# Recognition of Callosobruchus maculatus lysozyme by an antibody Fv

Target, lysozyme from Callosobruchus maculatus: MAAPDKTAFRALAVYVMIAMVMSQEADQKCLGCICEAVSGCDTSSKCEGDKCGPYRISPAYWADAGKPTVNGESPDGATAYTNCVSDKSCAGSAVKAYMAKYKKDCNGDGVIDCDDFILIHLFGGDACTEHKLPGAVESRYEKCMKG

Starting Fv: VH: EVQLQESGPSLVKPSQTLSLTCSVTGDVEKILGLSWIRKFPGNKLEYMGYISDKDKIYYHPSLKSRISITRDTSKNQHYLQLSSVTTEDTATYYCANNGFKYWGEGTLVTVSA VL: DIVLTQSPATLSVTPGDSVSLSCRASQSVDKYLHWYQQKSHESPRLLIKYATTLESGIPSRFSGSGSGTDFTLSINSVETEDFGMYFCQQLDGRLRTFGGGTKLEIK

Folding the sequences together gives this model.
């Protein structure tokens, strides 16, 4: 009988749950710092070119993330993109979906973490290994990640 | 584009330290981190380790006691040192960026008495 | 340690043939697998990144498939410039190991 020791099984289960909670907190801090780095988390419906909202998400980015919507709105509706990227929660869901699809070790340190996610956010999954953060973005990002 | 170029001695005696430089020119902002790879006679490739743009370092476990990877960002240069070399360290040594799109031309280092 | 086993070791073909090269990992590497070509006296050339993404500037006759442990590089209608060594590399984590290679040679 190769059943795991009951004490060791319960300790592993607690460790897995603690790691999941810590991962969710890191995801929230990471999302907040990406937002801070690209816009100061400005909740207005401002756009810089075709990138809109507090996360500066383009229509193509939003589509690639699976076209999440606010309040069950049809993704094909005329306001679906604008409403989602202007809503911090919906835009954050788009960022998470985008990262799940394209996550990789962009900076070459052997770990996939927020340092990679902000590069993927700015440059896409293909080009993230070939770009450093712009100076002002990097400064805001690093300051946010420390606090 | 970015260019990578390895330089250093082509002949090293056993028990000495092999020291190589990788010089980065062109679009240097495209280099987030840099890896060292070597190719042995017989076409076997071995990943040696890396240094990231945040100075995070990883060494292949088989080399950990003998390898040092460092960089000087002001010179856009990365350095490999491999101590206590033997003839089994004879190989062509490459540097490559993260993403492994850009490789140096490679430099053959022969270890012999 | 993750071992990458490439097969066959040598593949002899006539230009115009279509071929497939295999890379098998001893444990899952998810999508984190690259394919390279290396001709004599040249540096490795990245062909396919992350199992399926064709690198910019690589001819469309090259394609990659697979995930987890079983990966394939396909060359549709081999051209004379395609002969040489082909390597896979896994990038799942810090240890980035290479396969032993497949030599593609003219029949």
């Amino acid at each position: 009988m190769a059943a795991p020791d009951k004490t060791a099984f319960r300790a592993l289960a607690v460790y897995v749950m603690i790691a999941m909670v810590m991962s969710q907190e890191a995801d929230q801090k990471c999302l907040g710092c990406i937002c801070e780095a690209v816009s100061g988390c400005d909740t207005s419906s401002k756009c810089e070119g075709d990138k809109c909202g507090p996360y500066r998400i383009s229509p193509a980015y939003w589509a690639d993330a699976g076209k999440p919507t606010v309040n069950g709105e049809s993704p094909d509706g005329a306001t679906a993109y604008t409403n989602c990227v202007s809503d911090k929660s919906c835009a954050g869901s788009a960022v998470k979906a985008y990262m799940a699809k394209y996550k990789k070790d962009c900076n070459g340190d052997g770990v996939i973490d927020c340092d990679d996610f902000i590069l993927i956010h700015l440059f896409g999954g293909d080009a993230c290994t070939e770009h450093k953060l712009p100076g002002a973005v990097e400064s805001r990002y690093e300051k946010c990640m420390k606090g | 584009e970015v260019q990578l170029q390895e330089s250093g001695p082509s002949l090293v005696k056993p028990s000495q330290t092999l020291s190589l430089t990788c010089s980065v020119t062109g679009d240097v902002e495209k280099i987030l981190g840099l890896s060292w790879i070597r190719k042995f006679p017989g076409n076997k490739l071995e990943y040696m380790g890396y240094i990231s743009d945040k100075d995070k370092i990883y060494y292949h476990p088989s080399l950990k006691s003998r390898i040092s990877i460092t960089r000087d960002t002001s010179k856009n240069q990365h350095y490999l040192q491999l101590s206590s070399v033997t003839t089994e360290d004879t190989a062509t040594y490459y540097c490559a960026n993260n993403g492994f799109k850009y490789w140096g031309e490679g430099t053959l280092v022969t270890v012999s008495a | 340690d993750i071992v990458l086993t490439q097969s066959p070791a040598t593949l002899s073909v006539t230009p115009g043939d279509s071929v497939s090269l295999s890379c098998r990992a001893s444990q899952s590497v998810d999508k984190y697998l690259h394919w390279y070509q290396q001709k004599s006296h040249e540096s490795p050339r990245l062909l396919i990144k992350y199992a399926t993404t064709l690198e910019s500037g690589i001819p469309s006759r090259f394609s990659g498939s697979g995930s987890g442990t079983d990966f394939t590089l396909s060359i549709n209608s081999v051209e004379t410039e395609d002969f040489g060594m082909y390597f896979c590399q896994q990038l799942d984590g810090r240890l980035r190991t290479f396969g032993g290679g497949t030599k593609l040679e003219i029949k």

The site consists mainly of two target loop segments, K103–I112 and G125–K132, with the helical residues E138 and E142 alongside. VH Y50 and VH N98 rest against G108, VH L32 spans both segments, and VL Y32 and VL Y50 lie against K104. Salt bridges join VH K54 to E138 and E142, VH K56 to D109, VH K101 to E130, and VL R96 to D105.

Binder residues carry the prefix VH or VL and are numbered sequentially along each chain; target residues have no prefix. All structures and binding outcomes come from prediction, not measurement. Each variant is made from, and compared with, the best design so far, called the parent.

1. Once VH V28I is made, the predicted interaction stays about as it is in the parent. This CDR-H1 valine only grazes K132, and isoleucine finds no lasting contact. The position seems too peripheral for an extra carbon to matter, and the mutation is not kept.

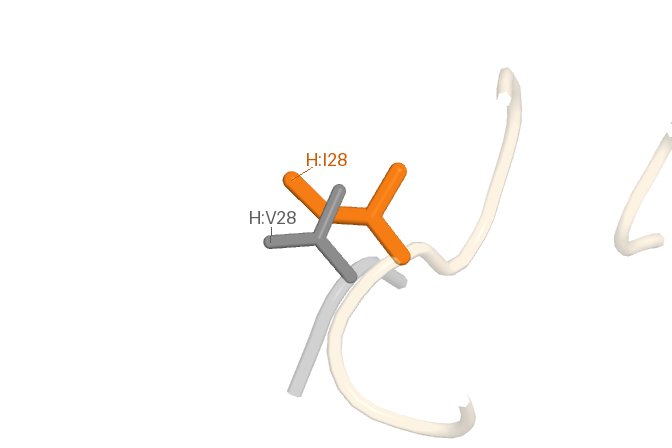
VH V28I, with the old side chain gray and the new one orange; target residues, blue in close-ups, are too distant to appear here. Here and below, any dashes link polar atoms that lie close in one sampled model; a bond that most other predictions lack is treated as absent in the text.

2. Consider VH N98Y, which is predicted to worsen binding greatly. In the parent, this CDR-H3 asparagine sits against G108. The variant cannot be placed reliably on the target, so its contacts are unknown, but a ring may be too bulky so near the loop backbone. The parent stands.

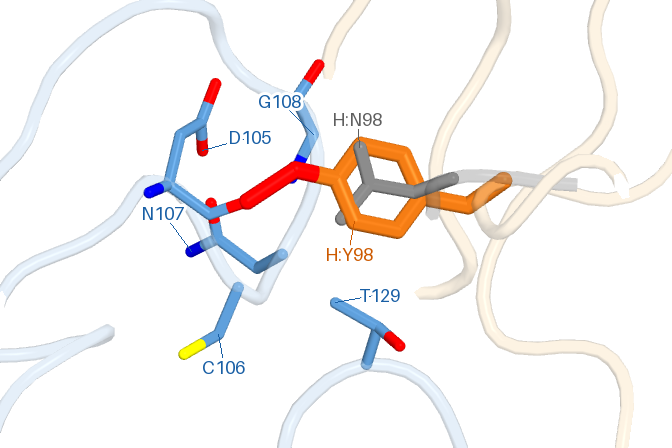
VH N98Y with target residues D105 to G108 and T129.

3. Our model suggests that VH K30R with VL Y50W enhances recognition of the target. In CDR-H1, arginine keeps the lysine's packing against E130 and adds a salt bridge to it. In CDR-L2, tryptophan lies against K104 as tyrosine does. Elsewhere, VL R94 gains a hydrogen bond to the D109 backbone and VL R96 settles against G108, while VH Y102 loses its bond to E130. The ion pair and the broader ring may each help, though neither is tested alone. This variant becomes the parent.

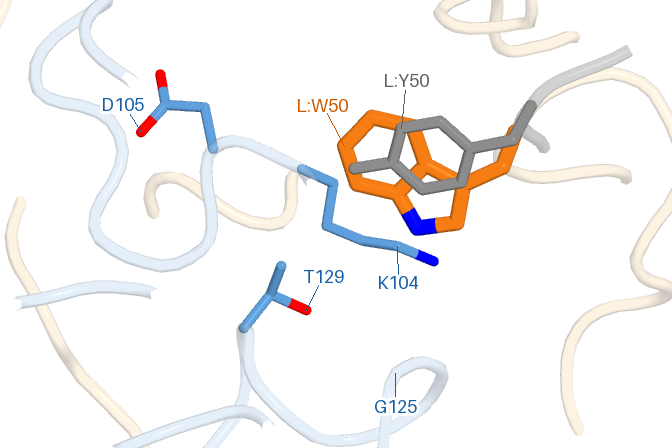
VL Y50W with target residues K104, D105, G125 and T129.

4. With VH Y50R and VL T53V, interaction with the target is expected to be essentially unaffected. The CDR-H2 tyrosine covers G108 and D109 and hydrogen-bonds to the D109 backbone; arginine instead bonds to the G108 backbone. In CDR-L2, valine packs against D126, which threonine hardly reaches. VH S52 gains contact with D109, but VL Y32 leaves I112, and VL R94 and VL R96 lose backbone bonds. Gains and losses appear to cancel, and neither mutation is kept.

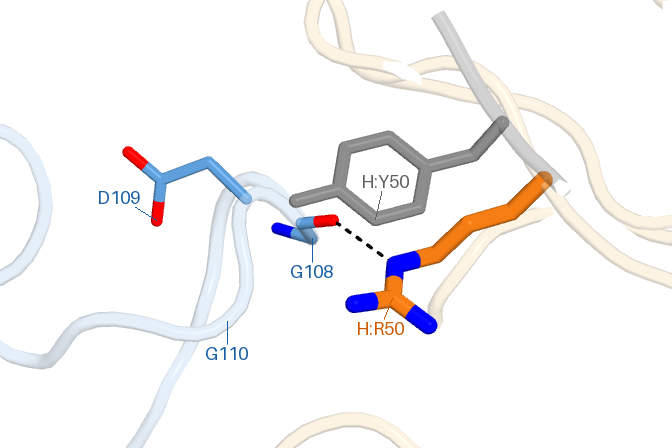
VH Y50R with target residues G108, D109 and G110.

5. VH L32P, VH S52A and VL Y32T are tried together; binding drops sharply, per the model. In the parent, VH L32 nestles among N107, T129, H131 and K132, while VH S52 only brushes N107 and D109. VL Y32, in CDR-L1, bonds to the K103 backbone and lies against K104 and I112. No dependable complex emerges for the variant. Shrinking two well-engaged side chains is a plausible cause, and the parent is retained.

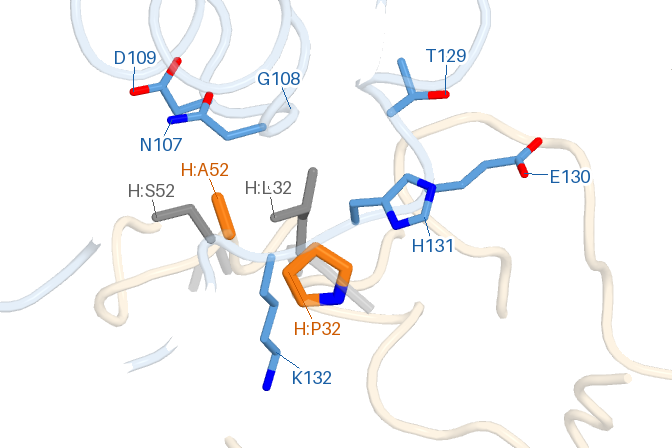
VH L32P and VH S52A with target residues N107 to D109 and T129 to K132.

6. Applied to the parent, VH L32I with VL R96K is about neutral for predicted binding. Isoleucine keeps the leucine's partners, suggesting that either branched hydrocarbon suits this CDR-H1 position. In CDR-L3, lysine retains the arginine's bond to the G108 backbone but gives up packing there and the salt bridge to D105. That bridge therefore seems dispensable. The parent is unchanged.

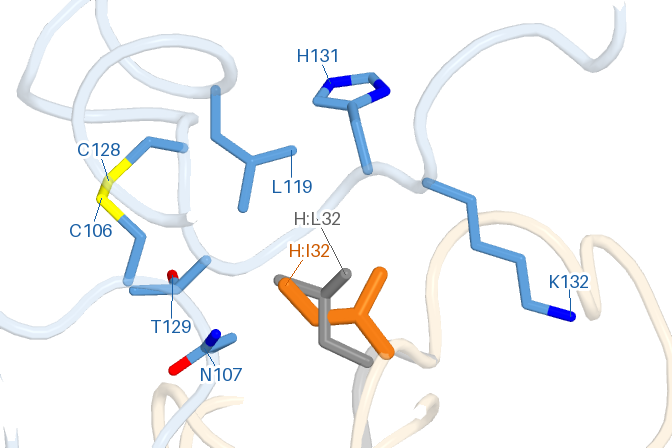
VH L32I with target residues including N107, T129, H131 and K132.

7. Once VH K56G and VH N98K are made, the modelled interaction is severely undermined. Glycine removes a CDR-H2 side chain that pairs with D109 and D115. The long, charged lysine replaces an asparagine that touches G108 and, in this parent, bonds to the N107 backbone. With no trustworthy structure, lost charge pairing and crowding both remain possible causes. Both mutations are discarded.

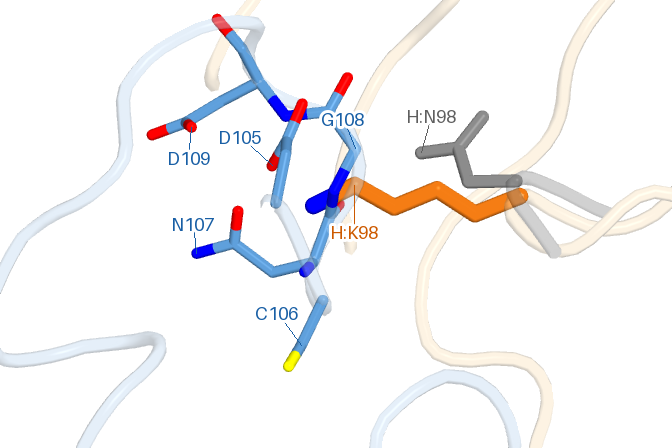
VH N98K, laid onto the parent's pose, with target residues D105 to D109.

8. Consider VH I31Y with VH Y50H, a pair that tends to leave computed binding alone. Either side chain at VH position 31 merely skims K132. Histidine keeps the packing against D109 and bonds to the backbone of G108 instead of D109. VH R30 gains contacts with H131 and the E130 backbone, while VL R94 loses its bond to D109 and VL R96 its packing against G108. VH position 50 again appears to accept a different sizeable side chain, but the parent stays.

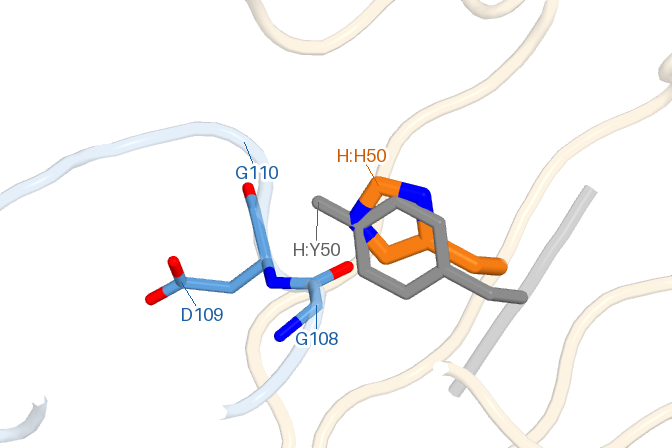
VH Y50H with target residues G108, D109 and G110.

9. Our model suggests that VH L32Q, VH S52E and VH N97Y together greatly hinder recognition. The variant's placement is uncertain, so only the parent offers clues. Glutamine puts a polar amide where leucine packs between the loops, and glutamate brings a negative charge near D109. VH N97 has no persistent target contact, so tyrosine there might act through the shape of CDR-H3. The effects cannot be separated, and nothing is carried forward.

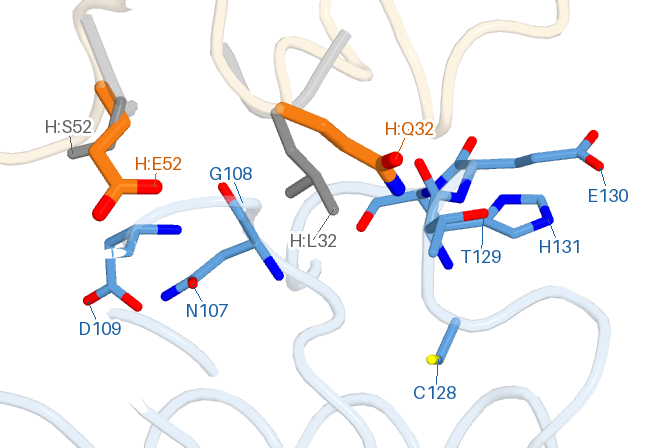
VH L32Q and VH S52E, laid onto the parent's pose, with target residues N107 to D109 and C128 to H131.

10. With VH Y50A, VL W50A and VL R96T, interaction is expected to be strongly disfavoured. Each mutation shortens a contacting side chain: the ring over G108 and D109, the ring against K104, and the arginine reaching D105 and G108. The model settles on no convincing arrangement, perhaps because so much contact surface disappears at once. The parent stands.

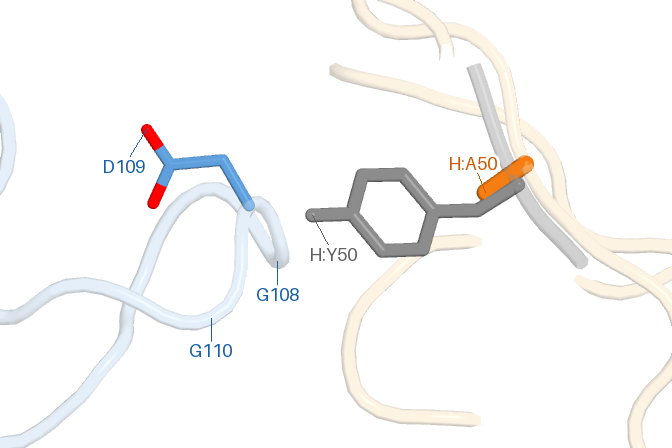
VH Y50A, laid onto the parent's pose, with target residues G108, D109 and G110.

11. VH R30T and VH L32P are tried together; binding drops, per the model. Threonine loses the salt bridge to E130 and only grazes that residue and H131. Proline touches T129 and E130 but gives up the leucine's contacts with N107, H131 and K132. Either loss could loosen the hold of CDR-H1, and neither mutation is kept.

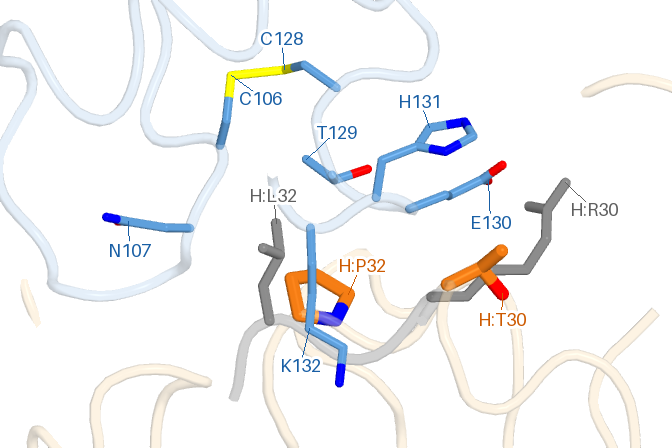
VH L32P and VH R30T with target residues C106, N107 and C128 to K132.

12. Applied to the parent, VH N98V favours predicted binding. Valine trades the asparagine's bond to the N107 backbone for packing against N107, and stays against G108. VH Y102 regains its bond to E130, while VL R96 loses its packing against G108. This single mutation can take the credit. Set beside the tyrosine and lysine variants, it suggests a confined space suited to a compact nonpolar group. This variant becomes the parent.

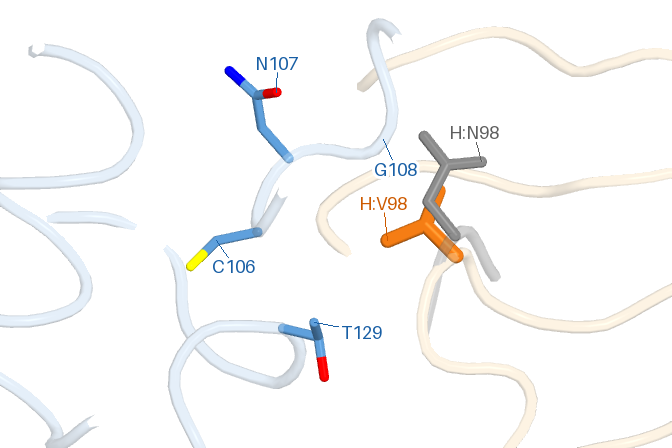
VH N98V with target residues C106, N107, G108 and T129.

13. Once VH D53Y is made, the computed interaction remains much as in the parent. Tyrosine keeps this CDR-H2 position against K132 and adds a hydrogen bond to E138, and VH L32 gains contact with E130. The contacts do not explain why these additions bring no clear benefit. Aspartate is retained.

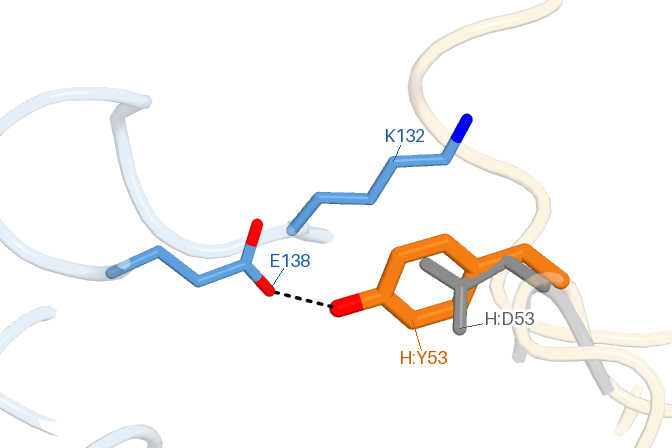
VH D53Y with target residues K132 and E138.

14. Consider VH V28I, VH Y50F and VL R96K, which together tend to improve predicted binding. Isoleucine, like valine, only brushes K132. Phenylalanine still covers G108 and D109 but lacks the hydroxyl to bond to their backbone. Lysine exchanges the D105 salt bridge for a bond to the G108 backbone. VH Y102 and VL R94 also lose their bonds to E130 and D109, respectively, so the contacts do not readily explain the gain. VH V28I and VL R96K each appear in a neutral variant, which hints at the phenylalanine, but those variants have other parents and nothing isolates it. All three mutations are kept.

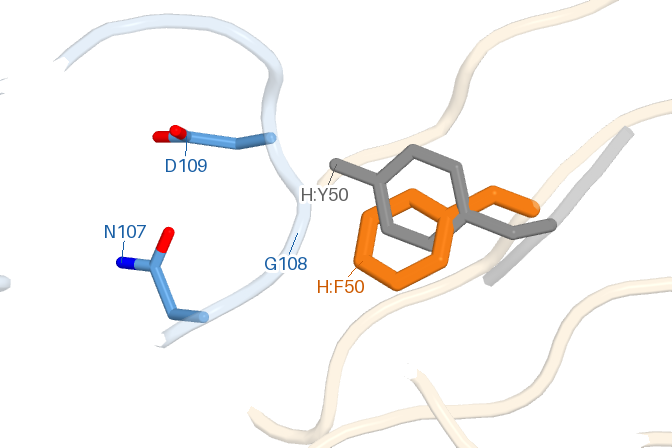
VH Y50F with target residues N107, G108 and D109.

15. Our model suggests that VH K54I with VH Y102N hinders recognition. In CDR-H2, isoleucine forfeits the lysine's salt bridges to E138 and E142. In CDR-H3, asparagine loses the tyrosine's faint contact with E130. VH K101 also stops packing against E130, although VL R94 recovers its bond to the D109 backbone. The lost ion pairs are the likeliest cause, though they are not tested separately. The parent is retained.

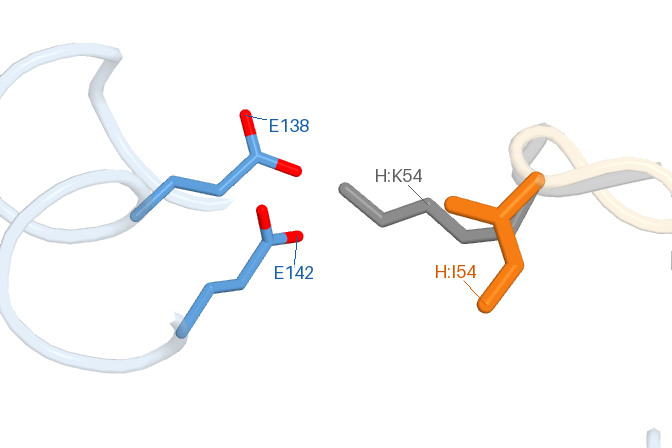
VH K54I with target residues E138 and E142.

The best design overall is variant 14, which is predicted to bind far better than the starting Fv and has a confidently modelled interface. It carries VH V28I, VH K30R, VH Y50F, VH N98V, VL Y50W and VL R96K.

Final Fv: VH: EVQLQESGPSLVKPSQTLSLTCSVTGDIERILGLSWIRKFPGNKLEYMGFISDKDKIYYHPSLKSRISITRDTSKNQHYLQLSSVTTEDTATYYCANVGFKYWGEGTLVTVSA VL: DIVLTQSPATLSVTPGDSVSLSCRASQSVDKYLHWYQQKSHESPRLLIKWATTLESGIPSRFSGSGSGTDFTLSINSVETEDFGMYFCQQLDGRLKTFGGGTKLEIK

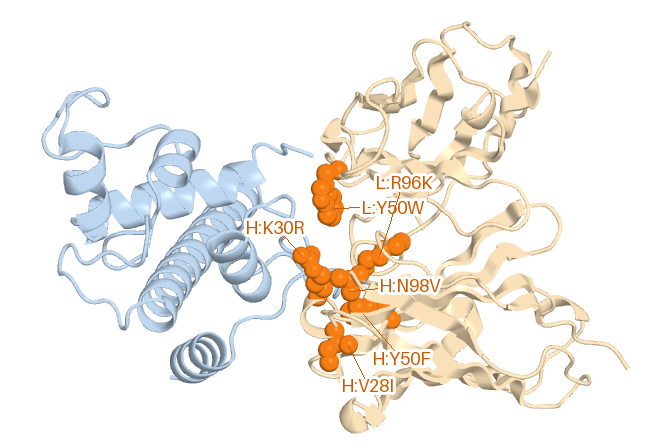
The final complex, with the target pale blue, the binder pale orange and the side chains that differ from the start as orange spheres.

The predictions favour a binder that packs closely against both target loops and meets the surrounding acids with positive charge. For packing, they favour compact valine at VH 98, leucine or isoleucine at VH 32, and aromatic rings at VL 32 and VL 50 against K104. At VH 50, the best design lays phenylalanine over G108 and D109, though tyrosine, histidine and arginine appear tolerated. For charge, they favour VH R30 and VH K101 facing E130, VH K54 facing E138 and E142, and VH K56 facing D109 and D115. Either arginine or lysine serves at VL 96.

The clearest thing to avoid is a bulky ring at VH 98. On evidence from combined mutations only, the predictions also disfavour lysine there, proline or glutamine at VH 32, an acid at VH 52, shortening the contacting rings, and removing the basic side chains. An extra hydrogen bond does not by itself promise better predicted binding at this site, and some can be given up where packing is preserved.